Q: What surface does this minibinder cover on its target, the acyl carrier protein of Enterobacteriaceae?

The target is: MNNEEALSVIKNIIFEVNGTPVNDINPNDSLITKLAMDSVELIEFLIRLEEFGVKISESQLTDALTVERISQMIVK

The starting binder is: SREEIFVSLIRMEFEAFENSPERDEELIEELEEYIERLKKLIEKRGIESEALDEIIKKFEELLEKIKASQ

The predicted pose of the binder on its target:
């Protein structure tokens, strides 16, 4: 999966979980501070990411966790 | 562990509700909606956790406390 495909996958999951339209989601958006995902939304998102083989650690789950950072974890 | 991350996130949310500066009808509605969403997530994903059961009980107790203060 290339970077563009990974970004699209992540934006669609965010839309399904949080309701933010895909076109309003930018690669450098923080999940917590910009997209304001609450705990239920974050948990749902984390479960969906595990389906793509990505497990985010507690130390990674900070205000610095952005859409593009997660996409880089998928591509890798 | 995955459970530890989930519990940690939910506890942070509990503290945010507990420390909210205005305990009004809007907060009650938000807390009720959050509890419903949390229960639906647990049911949908089949999450079995004594820690999550305990924290849900704390959310329900907080809701009752805020309602009583109205």
């Amino acid at each position: 999966m290339n970077n563009e495909e990974a970004l699209s996958v992540i934006k669609n999951i965010i839309f399904e979980v949080n309701g933010t339209p895909v076109n309003d989601i930018n690669p450098n958006d923080s999940l917590i501070t910009k997209l304001a995902m609450d705990s239920v939304e974050l948990i749902e998102f984390l479960i969906r990411l595990e389906e793509f083989g990505v497990k985010i650690s507690e130390s990674q789950l900070t205000d610095a966790l952005t859409v593009e950072r997660i996409s880089q974890m998928i591509v890798k | 562990s995955r459970e530890e991350i989930f519990v940690s996130l939910i506890r942070m949310e509990f503290e945010a509700f507990e420390n909210s500066p205005e305990r009004d009808e809007e907060l009650i509605e938000e807390l009720e909606e959050y509890i419903e969403r949390l229960k639906k997530l647990i049911e949908k994903r089949g999450i079995e956790s004594e820690a999550l059961d305990e924290i849900i009980k704390k959310f329900e107790e907080l809701l009752e406390k805020i309602k009583a203060s109205q």

A: It covers a mostly helical patch, where the target's hydrophobic V40, L42, I43, L46, I47 and L61 lie among the acidic D38, E41, E44, E50 and E58. Binder positions 2 to 13 meet it from helix 1, and 34 to 45 from helix 2. All structures and outcomes here are computed predictions, with nothing measured.

Q: The first candidate edits the binder with R2E, F6M, Y34V and L41Y. On the target, R2 pairs with E50, F6 covers I43, L46 and I47, Y34 meets S39 and V40, and L41 touches V40, I43 and E44. How does it fare?

A: It is far inferior to the start by the score. E2 loses the salt bridge, M6 keeps only I43, and V34 has no stable partner, although Y41 adds a hydrogen bond to E44. Lost packing and an acid near target E50 may both hurt.

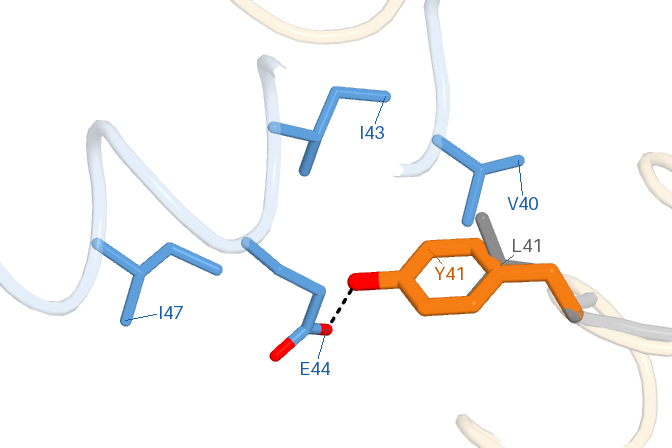
L41Y near target V40, I43, E44 and I47, with the old binder laid onto the new pose, the old side chain gray, the new orange and target residues blue. Only one of the repeated predictions is pictured each time, with dashes for its possible hydrogen bonds; the discussion ignores those that don't recur across predictions.

Q: What about Y34F and L41F, where the tyrosine hydrogen-bonds to target S39 and both old residues rest on V40?

A: By the score, this is also far inferior. F34 keeps V40 but loses the hydrogen bond, and F41 retains the leucine's partners. Binder F6 and R37 lose contacts, perhaps because a bulkier residue 41 shifts the fit.

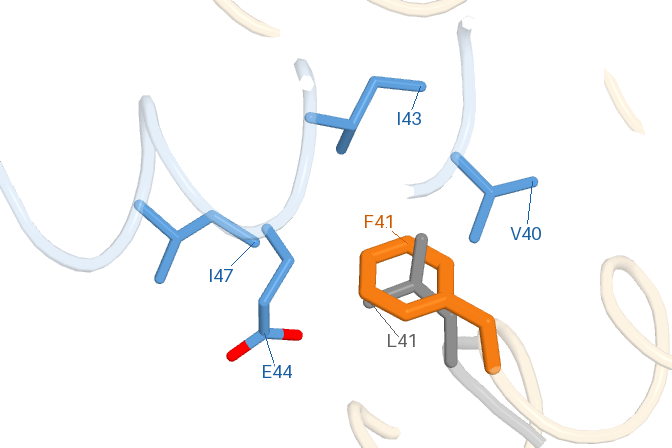
L41F beside target V40, I43, E44 and I47.

Q: And I5F with F6Y? I5 lies against target S57 and E58, and F6 against I43, L46 and I47.

A: This candidate is superior by the score and becomes the running best. F5 additionally reaches L46 and L61, while Y6 gives up L46. Binder R2 gains contact with target K55 and a hydrogen bond to the I56 backbone. The ring at 5 plausibly fills hydrophobic space, though neither edit is isolated.

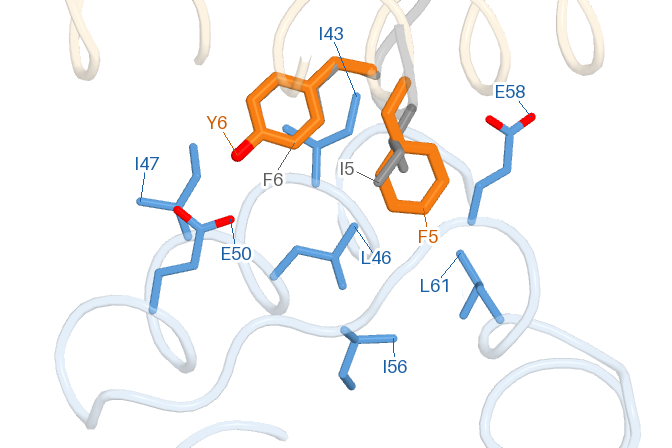
I5F and F6Y among target I43, L46, I47, E50, I56, E58 and L61.

Q: Next come L9F, Y34F, R37K and R45I. On the target, L9 touches L61, Y34 meets S39 and V40, R37 pairs with D38, and R45 bridges to E44 and E51 over I47.

A: The result is far inferior by the score. F9 adds S39 and L42, and K37 adds E41, but F34 cannot hydrogen-bond to S39 and I45 keeps only I47. The polar losses may outweigh the added packing.

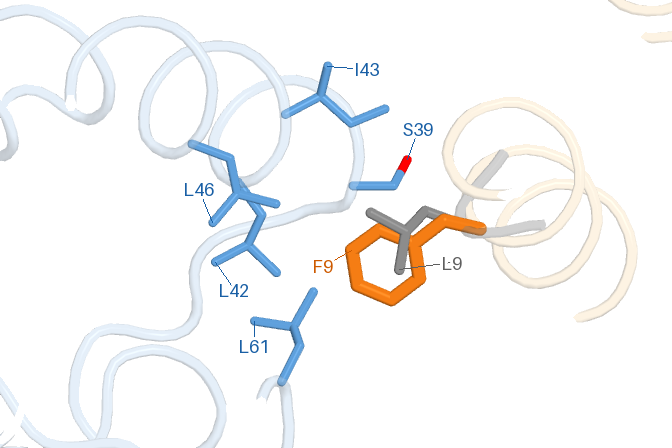
L9F with target S39, L42, I43, L46 and L61.

Q: What of R45Y and L52Y? Besides its salt bridges, R45 sits near the target's positive R48, while L52, in helix 3, has no lasting target contact.

A: The score is essentially level, so the running best stays. Y45 hydrogen-bonds to target E44 and lies against I47 and R48, and Y52 remains off the interface. Relief from repulsion may offset the lost salt bridges.

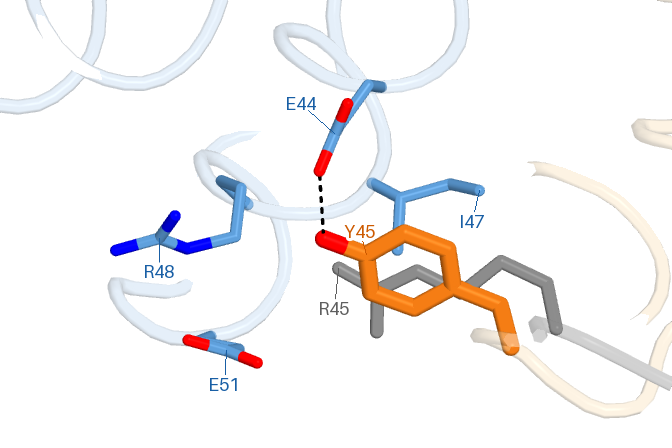
R45Y beside target E44, I47, R48 and E51.

Q: Binder E13 hydrogen-bonds to the side chain and backbone of target S39, and L38 touches V40. What do E13K and L38E do?

A: They make the design far inferior by the score. K13 has no steady partner, and E38 trades V40 for a hydrogen bond to S39. Lysine cannot accept the old hydrogen bonds, and a charge probably suits the V40 surface poorly.

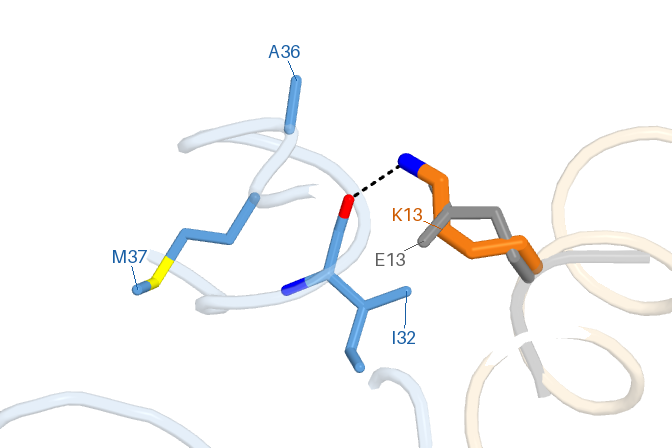
E13K with target I32, A36 and M37, the old binder laid onto the new pose.

Q: How about F5I and Y34P? F5 spans target L46, S57, E58 and L61, and Y34 meets S39 and V40.

A: This pair is inferior by the score, by a wide margin. I5 keeps only S57, P34 merely grazes V40, and binder L38 and L41 lose V40. Proline may distort helix 2, compounding the loss of the ring at 5.

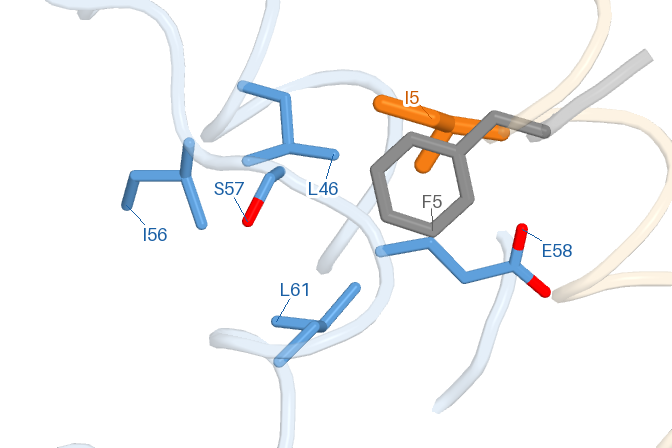
F5I among target L46, I56, S57, E58 and L61.

Q: Take S8N, I10R, R37A and R45K. On the target, S8 brushes E58, I10 rests on I43, R37 pairs with D38, and R45 with E44 and E51.

A: By the score it is far inferior. No reliable binding arrangement is predicted, so contacts cannot explain the result. A charge against the target's hydrophobic I43 is one possible cause.

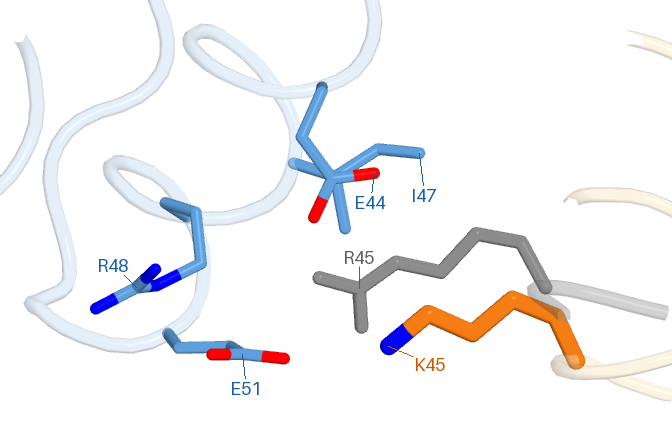
R45K near target E44, I47, R48 and E51, the variant laid onto the earlier design's pose.

Q: And R2Y, L9F, Y34L and R37K? R2 engages target E50, K55 and I56, L9 touches L61, Y34 meets S39 and V40, and R37 pairs with D38.

A: That candidate is far inferior by the score. F9 and K37 gain partners, but Y2 forfeits the salt bridge to E50 and L34 the hydrogen bond to S39. Those losses, or crowding by F9, could be responsible.

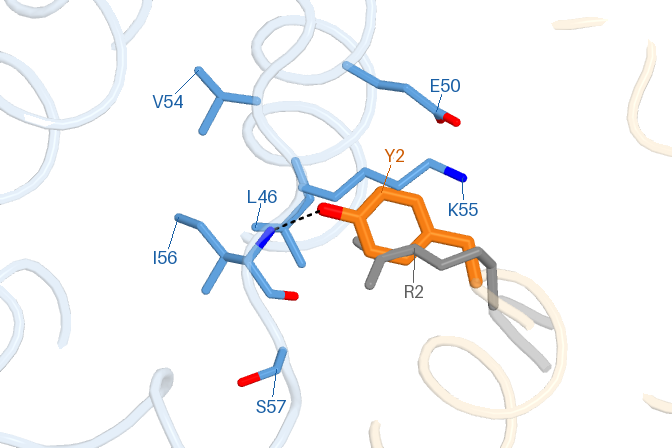
R2Y with target L46, E50, V54, K55, I56 and S57.

Q: What follows from E13D, D24N, Y34F and R45Y? E13 and Y34 hydrogen-bond to target S39, R45 pairs with E44 and E51, and D24 is in a loop off the interface.

A: The combination is superior by the score, and all four edits enter the running best. D13 keeps the bonds to S39 despite nearby target D38, F34 rests on V40, and Y45 hydrogen-bonds to E44 while covering I47. N24 has no steady contact, and binder R37 regains V40 and E41. Helix 2 may sit better, but no single edit earns the credit.

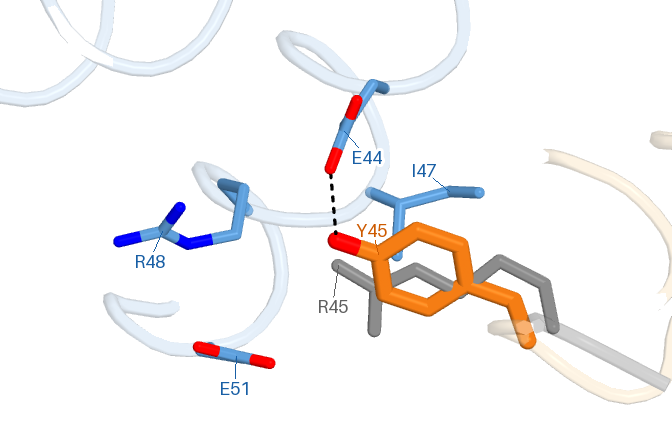
R45Y against target E44, I47, R48 and E51.

Q: Now consider R2T, L9F, L41V and Y45H. On the target, R2 pairs with E50, L9 touches L61, L41 spans V40, I43 and E44, and Y45 covers E44 and I47.

A: This is far inferior to the new running best by the score. T2 disengages and V41 no longer reaches I43, while F9 adds S39 and H45 keeps the bond to E44. The shorter side chains probably leave gaps.

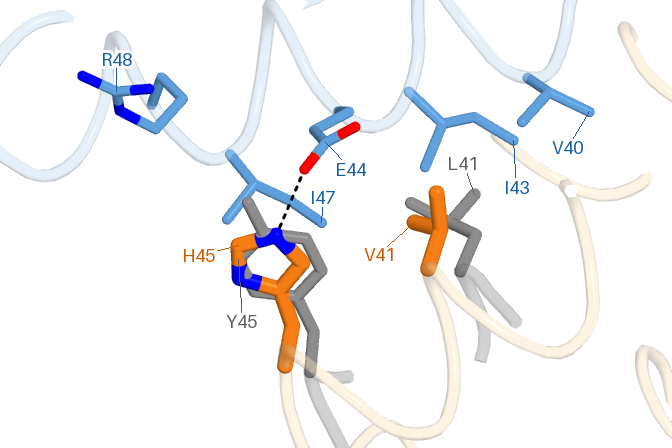
L41V and Y45H beside target V40, I43, E44, I47 and R48.

Q: Binder Y6 touches target I43, and F34 touches V40. What happens with Y6L and F34M?

A: The design is inferior by the score. Both contacts survive and L6 adds L46, so the contacts offer little explanation. Rigid rings may fit better than these aliphatic chains.

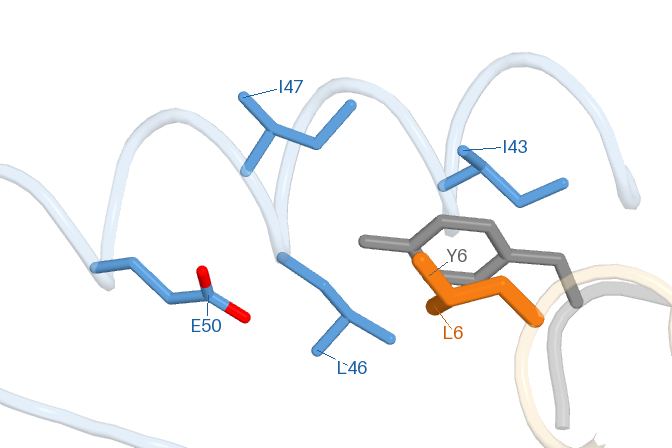
Y6L with target I43, L46, I47 and E50.

Q: And Y6I, S8N, F34M and Y45L? Y6 and F34 rest on target I43 and V40, while S8 and Y45 hydrogen-bond to E58 and E44.

A: By the score, that is far inferior. I6 and N8 keep their partners, but M34 moves to D38, L45 loses E44, and binder R2 lets go of K55 and I56. Removing the rings may loosen both helices' fit.

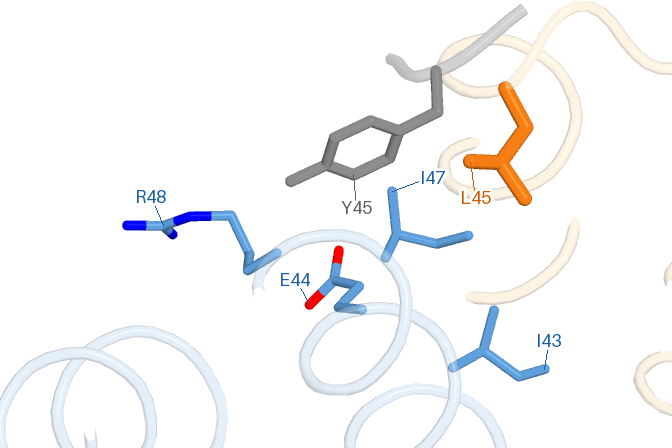
Y45L near target I43, E44, I47 and R48.

Q: What about L9F, F34Y, L38F and L41I? L9 touches target L61, the others gather around V40, and L41 also meets I43 and E44.

A: It comes out far inferior by the score. Y34 stays on V40, but F38 only skims it and I41 keeps just E44. F9 reaches I43 and L46 as binder F5 loses L46, suggesting that the rings compete for space.

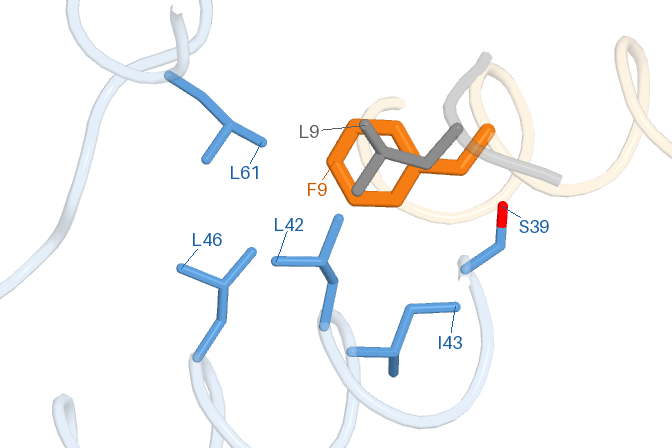
L9F among target S39, L42, I43, L46 and L61.

Q: How do R2P and R37H fare? R2 forms a salt bridge with target E50, and R37 with D38 and E41.

A: Together they are inferior by the score. P2 has no stable contact and H37 retains only V40, so lost charge pairing is the likely cost.

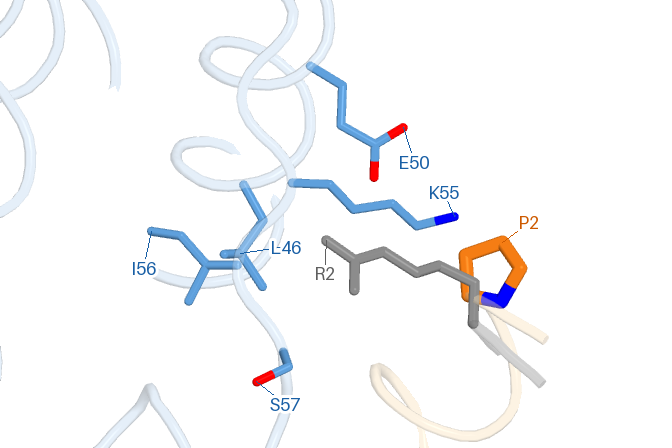
R2P with target L46, E50, K55, I56 and S57.

Q: Then R2K, F5N, I10N and K44R? On the target, R2 and K44 pair with E50 and E44, F5 reaches L46 and L61, and I10 rests on I43.

A: This candidate is far inferior by the score. Both salt bridges persist, but N5 swaps its packing for a hydrogen bond to the I56 backbone, and N10 hardly reaches S39 and I43. Losing hydrophobic cover probably matters here.

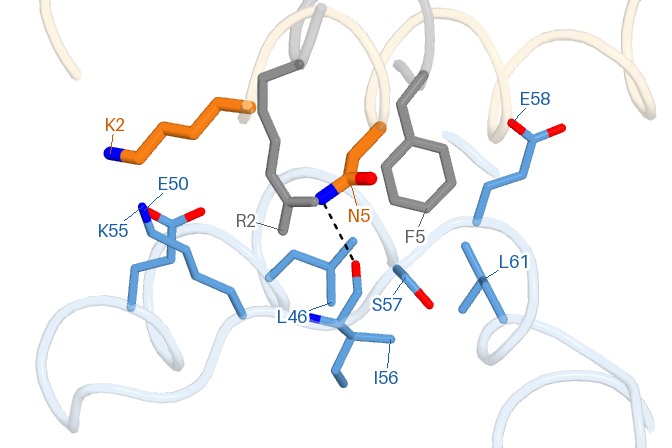
F5N and R2K near target L46, E50, K55, I56, S57, E58 and L61.

Q: And L9R with Y45D, where L9 touches target L61 and Y45 covers E44 and I47?

A: By the score, the pair is inferior. R9 still meets L61, but D45 keeps only I47. Both edits put charge against hydrophobic residues, and target E44 may repel D45.

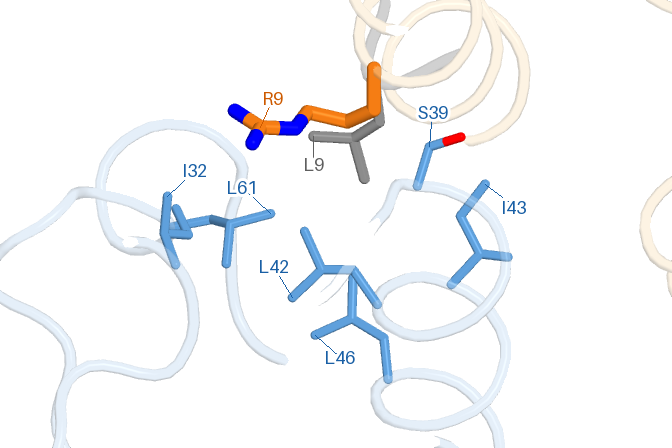
L9R with target I32, S39, L42, I43, L46 and L61.

Q: Which design is best overall?

A: The one carrying I5F, F6Y, E13D, D24N, Y34F and R45Y. It is superior to the start by the score, with a confidently predicted interface.

Its sequence is: SREEFYVSLIRMDFEAFENSPERNEELIEELEEFIERLKKLIEKYGIESEALDEIIKKFEELLEKIKASQ

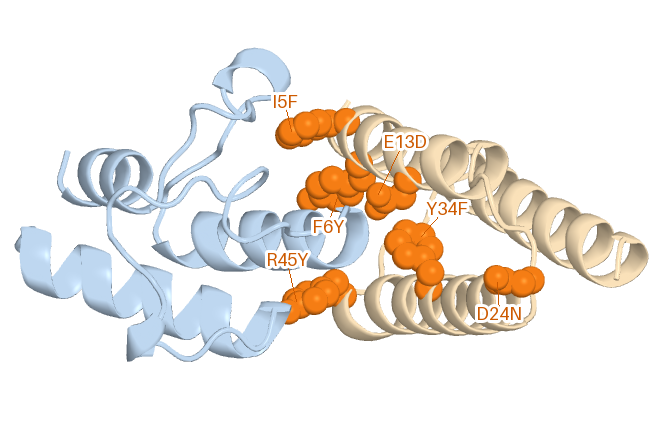
The whole final complex, with the target pale blue, the binder pale orange and side chains that differ from the start as orange spheres.

Q: So what does this target want from a binder?

A: The predictions favor a hydrophobic center with polar partners around it, though edits always come in groups, so each preference is an inference. On binder helix 1, they favor an aromatic F5 over target L46 and L61, Y6 and I10 on I43, and leucine at 9. On helix 2, they favor a ring at 34 and leucines at 38 and 41 around target V40.

At the rim, they favor arginines at binder 2 and 37, facing target E50 and the D38 and E41 pair, and an acid at 13 accepting hydrogen bonds from S39. Binder K44 and Y45 engage target E44. The predictions disfavor polar or charged replacements in the center, proline within helix 2, phenylalanine at 9, and larger or beta-branched residues at 41, even when new contacts appear.